# Designing a nanobody against an acylphosphatase

The target is an acylphosphatase from an Acidobacteriota bacterium: MVARRFLITGQVQEVGYRFFVLRAAARHQVLGTVTNHPDGSVEVIAEGDRQAMADFKNDLATGPMMAEVTDIDETDIPVTGLFRDFRVDH

Starting nanobody (numbered sequentially, not by an antibody scheme): QVQLVESGGGLVQAGGSLRLSCAASGRTSSILMMGWFRQAPGKERESVAAIFWRSGSAHYADSVKGRFTISRDNSKNTVYLQMNSLKPEDTAVYYCAAVDIGTSKSAPAIVYWGQGTQVTVSS

Modelled complex:
């Protein structure tokens, strides 16, 4: 189990990005949250298997058709074990 | 450098309530989240609750969900754990922790810990 914080910048709000992230998390069995930030970025907190996390990150970098991801800032964070699903957080 | 000071522990009868506080001081601008962990005698330390600093979103271990509430006061850099309907199995040393992600893109997060506060629930 590993945990990561991703900060995604680009054209990533109002383009279906958070729903894309929910579906990607389900495919890779990743738990956590996705949140829009007021500055236009998207923040993802994720816990999962190491390989699943790598595959999940690749999906985050792609995004849905209408999105344009220009950067992802990745930080290793401690595993909490407190997430039971993956959800949109406000 | 972040310093965490817990308070509010003590002895209480089953069914009672306690409120723990954790005051953060020092360089707190890059804290991602804060939370509470506990360790009972003969058991491993376990996560109890966490709150994200930006969103205020709270998450709980299943064993405390519905009984404990984590909250924060932004003006005091303080996190609270309201513990209701306490059971003897909640007896533990409770530790506050803060996850600092820093300003460097390549560095892993740093975790700061308080010294702990004892909670004892008698039957």
């Amino acid at each position: 189990m590993v945990a990561r914080r991703f900060l995604i910048t680009g054209q990533v709000q109002e383009v279906g990005y958070r729903f894309f992230v929910l579906r990607a998390a389900a495919r890779h069995q990743v738990l956590g949250t996705v949140t829009n930030h007021p500055d236009g970025s998207v923040e993802v907190i994720a816990e999962g298997d190491r390989q699943a996390m790598a595959d999940f990150k690749n999906d985050l970098a792609t995004g849905p058709m209408m999105a344009e991801v220009t950067d992802i800032d990745e930080t290793d964070i401690p595993v909490t074990g407190l997430f039971r699903d993956f959800r949109v957080d406000h | 450098q972040v310093q965490l000071v817990e308070s509010g522990g003590g002895l209480v009868q089953a069914g009672g309530s306690l409120r723990l506080s954790c005051a953060a001081s020092g360089r707190t601008s890059s804290i991602l989240m804060m939370g509470w962990f506990r360790q009972a005698p003969g058991k491993e330390r376990e996560s109890v609750a966490a709150i994200f600093w930006r969103s205020g979103s709270a998450h709980y271990a299943d064993s405390v969900k519905g009984r404990f509430t984590i909250s924060r006061d932004n003006s005091k850099n303080t996190v609270y754990l309201q513990m209701n309907s306490l059971k003897p199995e909640d007896t533990a040393v409770y530790y506050c922790a803060a996850v600092d992600i820093g300003t460097s893109k390549s560095a892993p997060a740093i975790v700061y810990w308080g010294q702990g506060t004892q909670v004892t629930v008698s039957s």

All structures and binding effects described here come from calculation rather than experiment.

## 1. H59→W and A109→Y

Binder H59, in CDR2, rests against target L82 and F83. In CDR3, A109 touches target I77 and forms a backbone hydrogen bond with D76. With both enlarged, computed binding goes down sharply, and the starting design remains the reference.

W59 additionally reaches target G32 and R87, and Y109 reaches P78. However, the backbone bond to D76 disappears, and binder V111 loses P78. The tyrosine may push CDR3 out of position, though neither replacement is tested alone.

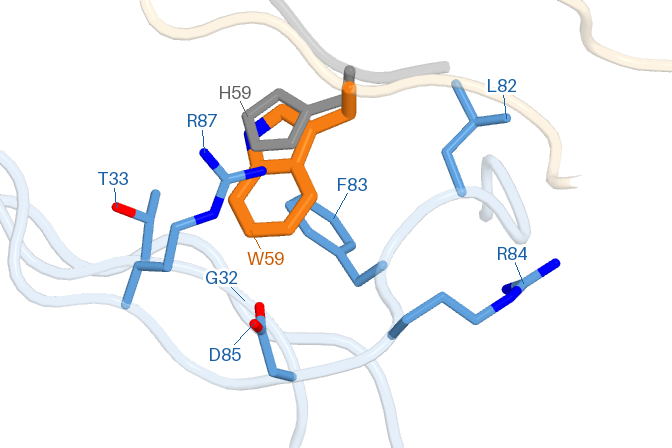
H59→W near target L82, F83 and R87, with the old side chain gray, the new one orange and target residues blue. Each close-up shows one of several predicted models, with close polar atoms joined by dashes; some don't hold up in repeat predictions, and the text doesn't count them.

## 2. S104→Q and S106→G

Neither of these CDR3 serines makes lasting contact with the target. Predicted affinity increases when both are replaced, and this variant becomes the reference.

Q104 still has no steady partner, and G106 only grazes target D73 and E74. The contacts do not explain the gain, although glycine might let the loop bend more comfortably.

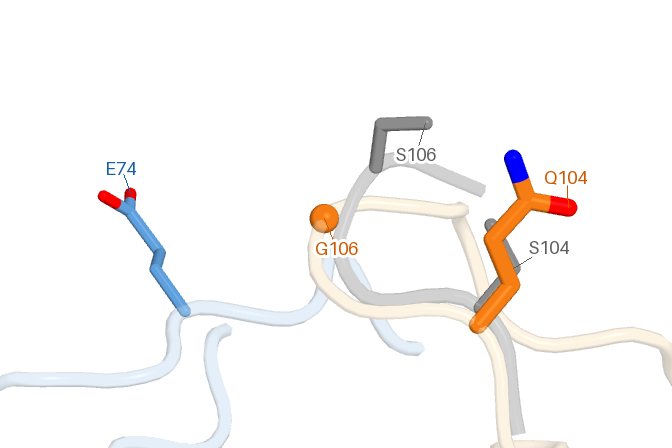
S104→Q and S106→G, with target E74.

## 3. R54→L and I101→L

Binder R54, in CDR2, lies against target H37, while I101, in CDR3, packs against target R5 and T75. Computed binding is essentially unchanged, so the reference stays.

Each leucine keeps its predecessor's partners. This suggests that neither the charge at 54 nor the exact branching at 101 matters much.

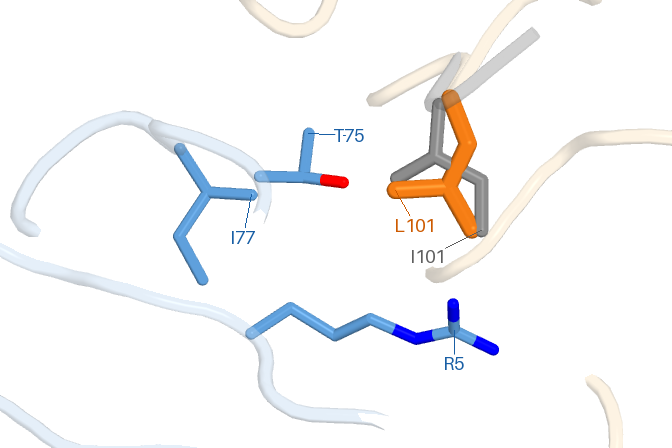
I101→L beside target R5, T75 and I77.

## 4. F52→Y

The ring of F52, in CDR2, sits against target I45 and F83. Adding a hydroxyl leaves predicted affinity about level, and the replacement is not kept.

Y52 touches the same hydrophobic residues. Its hydroxyl gains no hydrogen bond to the target and seems merely tolerated.

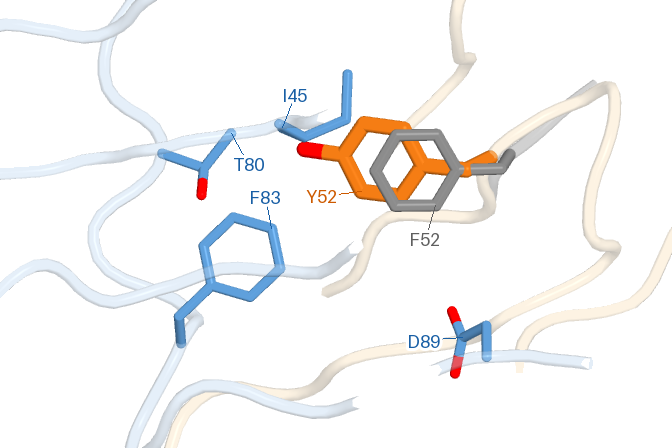
F52→Y among target I45, T80, F83 and D89.

## 5. R54→S, S55→G and A107→E

In the reference, binder R54 leans on target H37, S55 brushes D89 and H90, and A107 brushes T75. The calculation disfavors this variant, which is set aside.

S54 hydrogen-bonds to target H37, G55 retains only a faint contact with H90, and E107 stays at the fringe of T75. Glycine may loosen CDR2, or glutamate may be unwelcome near the target's acidic strand, but these possibilities cannot be separated.

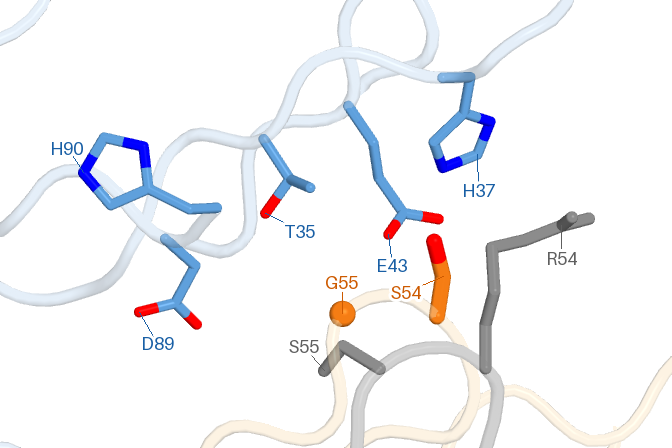
R54→S and S55→G near target T35, H37, D89 and H90.

## 6. I101→K

This replacement puts a positive charge where binder I101 meets target R5 and T75. The modelled interaction gets weaker, and isoleucine stays.

K101 forms a salt bridge with target D73 but gives up the original packing. Binder L32, in CDR1, also loses target I45 and I77, and binder R54 comes close to the like-charged target R5. The salt bridge apparently cannot repay the disruption of a hydrophobic cluster.

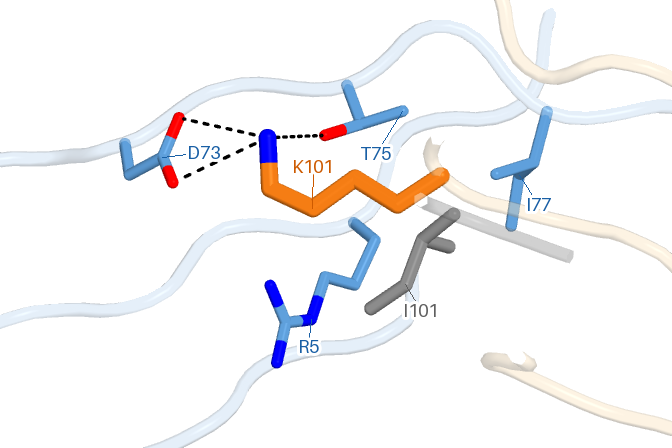
I101→K with target R5, D73, T75 and I77.

## 7. S55→T, K105→R and V111→M

Binder S55 lightly touches target D89 and H90. In CDR3, K105 forms a salt bridge with target D71 and lies against D73, while V111 contacts P78. Computed binding goes up, and all three replacements enter the reference.

R105 bridges both target D71 and D73 and hydrogen-bonds to the backbone of I72. T55 skims T35 and D89, M111 keeps P78, and binder R54 gains a hydrogen bond to H37. Arginine's broad guanidinium group suits neighbouring carboxylates, making it a plausible contributor, but its share is not isolated.

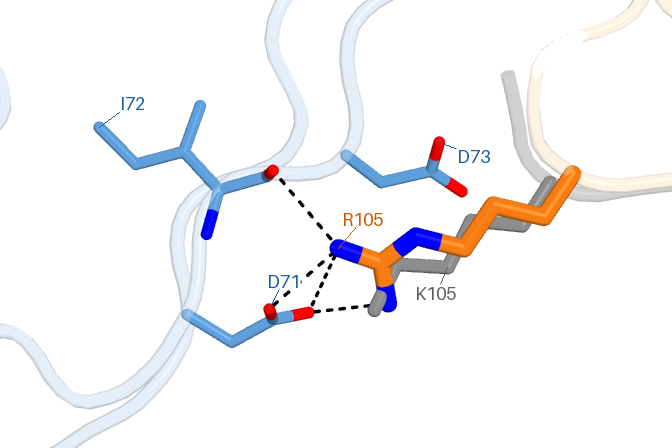
K105→R alongside target D71, I72 and D73.

## 8. L32→D and I101→P

Binder L32 nestles against target R5, I45 and I77, and I101 covers R5 and T75. Predicted affinity decreases steeply, so the reference is unchanged.

The calculation finds no reliable bound arrangement, leaving no new contacts to interpret. Aspartate would bring charge into a hydrophobic patch, and proline could distort CDR3. Either or both may be responsible.

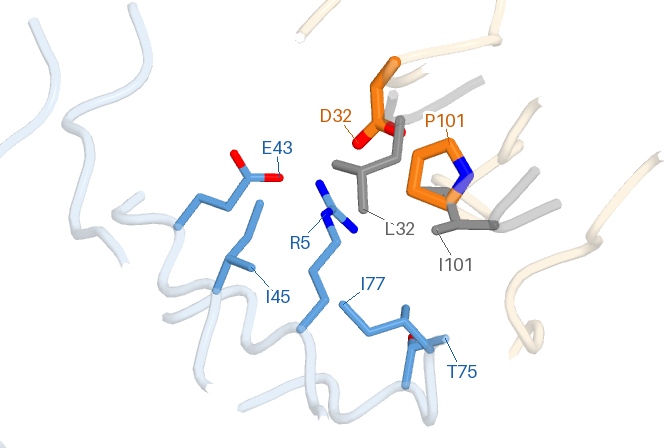
L32→D and I101→P, with target R5, I45, T75 and I77.

## 9. F52→L

Here an aliphatic side chain replaces the binder ring that contacts target I45 and F83. The modelled interaction gets stronger, making this variant the reference.

L52 keeps target I45 and exchanges F83 for T33. Nearby, binder T55 settles against target T35 and D89, and the backbone of binder A58 hydrogen-bonds to R87. Leucine probably lets CDR2 sit closer than either aromatic residue allows.

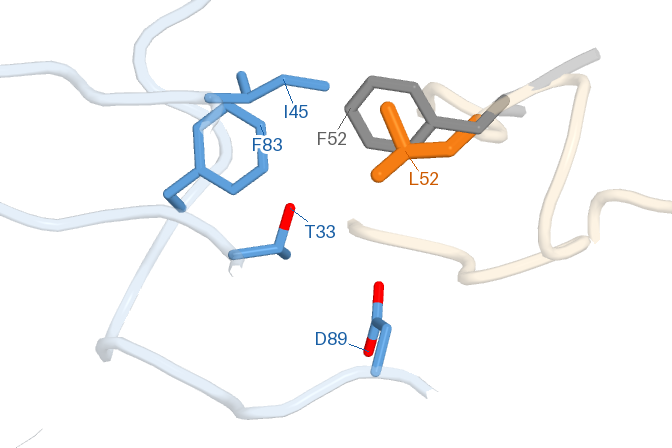
F52→L among target T33, I45, F83 and D89.

## 10. L32→V, S57→D and M111→I

Binder L32 contacts target R5, I45 and I77, S57 in CDR2 hydrogen-bonds to D89, and M111 rests on P78. This combination is strongly disfavored by the calculation and is dropped.

The shorter V32 only grazes target R5 and E43. D57 forms a salt bridge with target R87 but sits beside the negative D89, while I111 keeps P78. Binder L52 loses target I45, and A58 loses its bond to R87. Lost packing and charge repulsion are both likely costs.

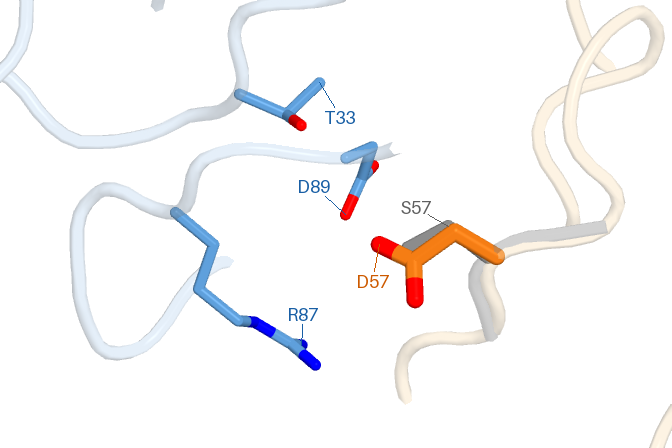
S57→D near target T33, R87 and D89.

## 11. I101→L

Leucine now replaces binder I101 on its own, at the contact with target R5 and T75. Predicted affinity hardly moves, and the reference keeps isoleucine.

L101 retains both partners, and binder R54 picks up a hydrogen bond to target T35 without evident benefit. As in variant 3, the two isomers appear interchangeable here.

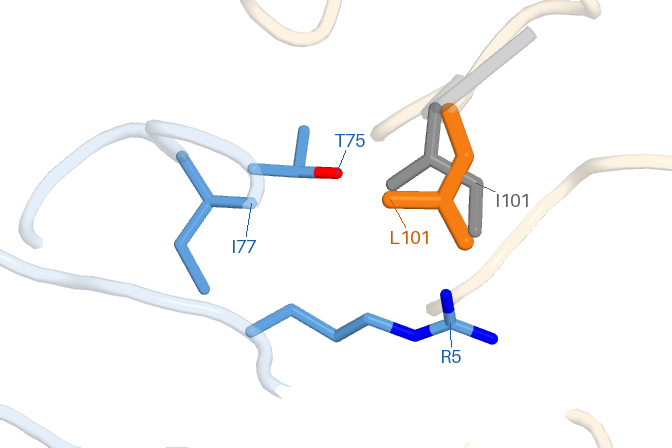
I101→L with target R5, T75 and I77.

## 12. S57→T, A58→Y and I101→K

Binder S57 hydrogen-bonds to target D89, the backbone of A58 bonds to R87, and I101 lies on R5 and T75. Computed binding goes down by a wide margin, and none of the replacements is retained.

T57 preserves the bond to D89, but Y58 makes only glancing contact with R87. K101 sits against the positively charged target R5, and binder L32 again loses target I45 and I77. Lysine probably contributes as in variant 6, with the disturbance of CDR2 perhaps adding to the loss.

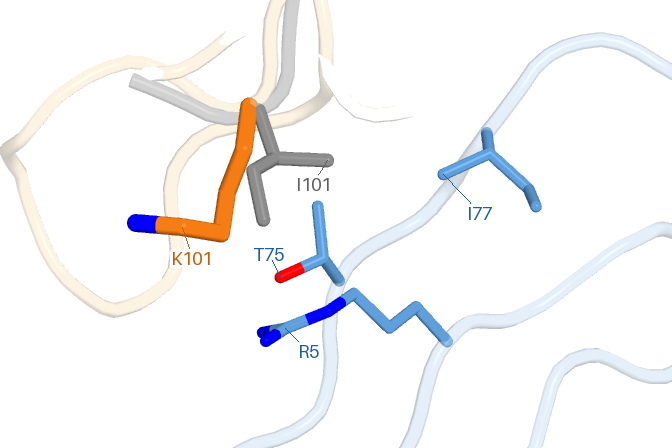
I101→K beside target R5, T75 and I77.

## 13. M111→D

Binder M111 presents a nonpolar surface to target P78. With aspartate in its place, the modelled interaction gets weaker, so methionine stays.

D111 has no stable target contact. Binder P108 and I110 gain contacts along target D76 to P78, but binder V99 loses I77, L52 loses I45, and R105 loses its salt bridge to D71. Valine, methionine and isoleucine all reach the proline ring, suggesting that a hydrophobic residue here helps hold CDR3 in place.

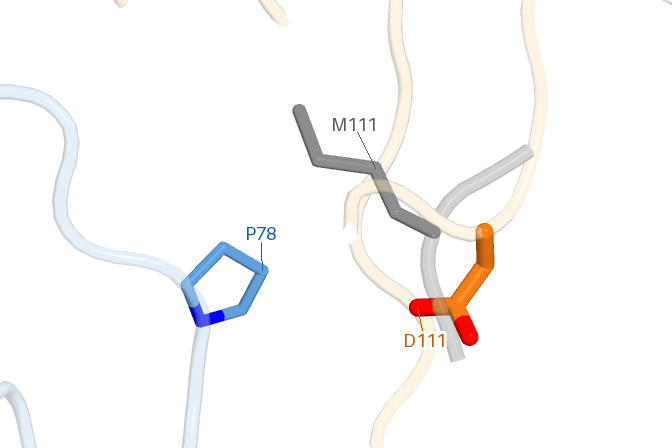
M111→D next to target P78.

## 14. R54→G

Binder R54 both packs against and hydrogen-bonds to target H37. Removing its side chain makes no appreciable difference to computed binding, and the reference stands.

G54 has no persistent partner, so the H37 contact seems to contribute little overall. This agrees with variant 3 and hints that the loss in variant 5 arose from the other replacements.

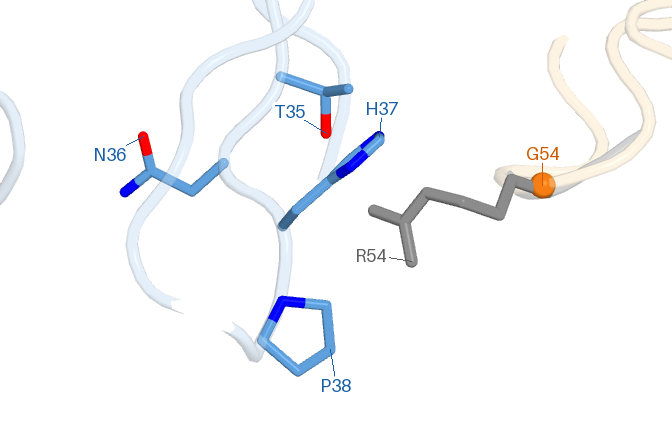
R54→G near target T35, N36, H37 and P38.

## 15. S57→A and G106→L

The hydroxyl of binder S57 bonds to target D89, while G106 just brushes D73. Predicted affinity decreases, and the variant is not carried forward.

A57 cannot make that hydrogen bond and scarcely reaches D89. L106 adds bulk but only skims target D73 and E74. The missing hydroxyl or a less flexible CDR3 could each account for the result.

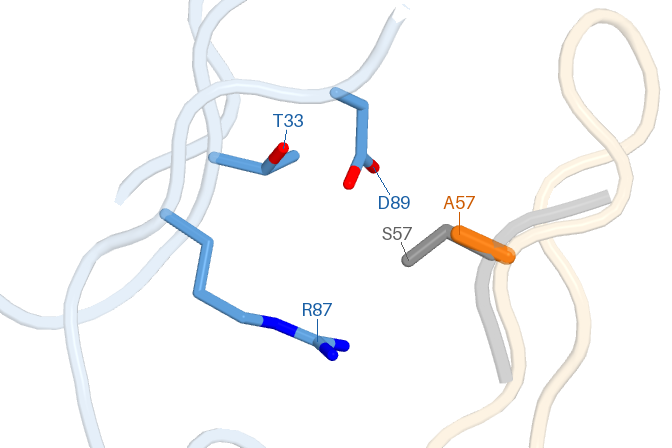
S57→A with target T33, R87 and D89.

## 16. L32→F and L52→I

Binder L32 fits against target R5, I45 and I77, and L52 against T33 and I45. The calculation disfavors the pair, so both leucines remain.

F32 loses target I77, as does binder V99, and I52 loses T33. A new hydrogen bond from binder S57 to target R87 does not compensate. Both replacements are hydrophobic, so shape is the likely problem, at one site or both.

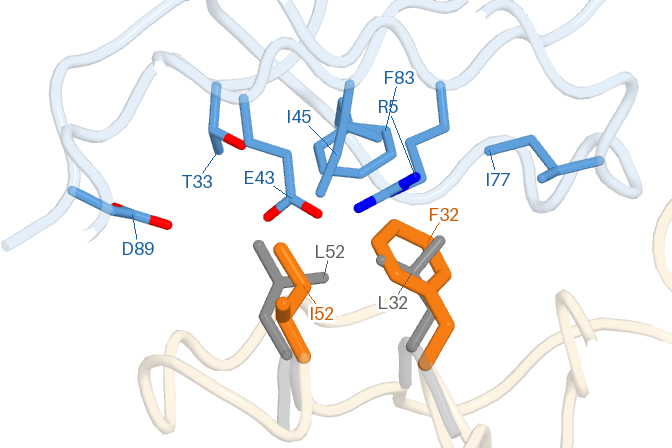
L32→F and L52→I around target R5, T33, I45 and I77.

## What the predictions favor

The best design is variant 9, which carries F52→L, S55→T, S104→Q, K105→R, S106→G and V111→M. Its predicted affinity is far higher than that of the start, and its interface is modelled with confidence.

Final sequence: QVQLVESGGGLVQAGGSLRLSCAASGRTSSILMMGWFRQAPGKERESVAAILWRTGSAHYADSVKGRFTISRDNSKNTVYLQMNSLKPEDTAVYYCAAVDIGTQRGAPAIMYWGQGTQVTVSS

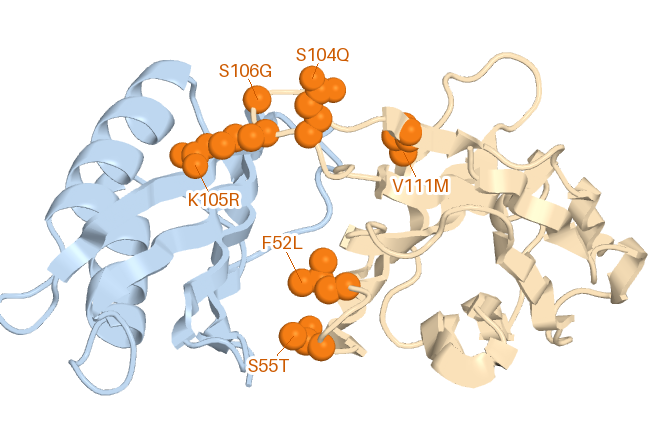
The final complex, with the target pale blue, the binder pale orange and side chains that differ from the start as orange spheres.

The predictions favor well-fitted aliphatic side chains against the target's R5, T33, I45, T75, I77 and P78. On the binder, that means leucine at 32, leucine rather than an aromatic ring at 52, isoleucine or leucine at 101, and a hydrophobic residue at 111. The case for L32 rests on variants that also change other positions.

Around this core, the favored design pairs binder R105 with target D71 and D73, and the hydroxyl of S57 with D89. It keeps small residues at binder 58 and 109, whose backbones bond to target R87 and D76, along with glycine at 106 and H59 against target L82 and F83. Framework S47 and D62 contact target T80 and R84, respectively, but are never varied. Binder position 54 appears permissive.

The calculations argue against lysine at binder 101 and aspartate at 111 and, less directly, against a negative charge at 57 or bulky rings at 58 and 109. Against this target, a new salt bridge is not predicted to pay when it comes at the expense of hydrophobic packing.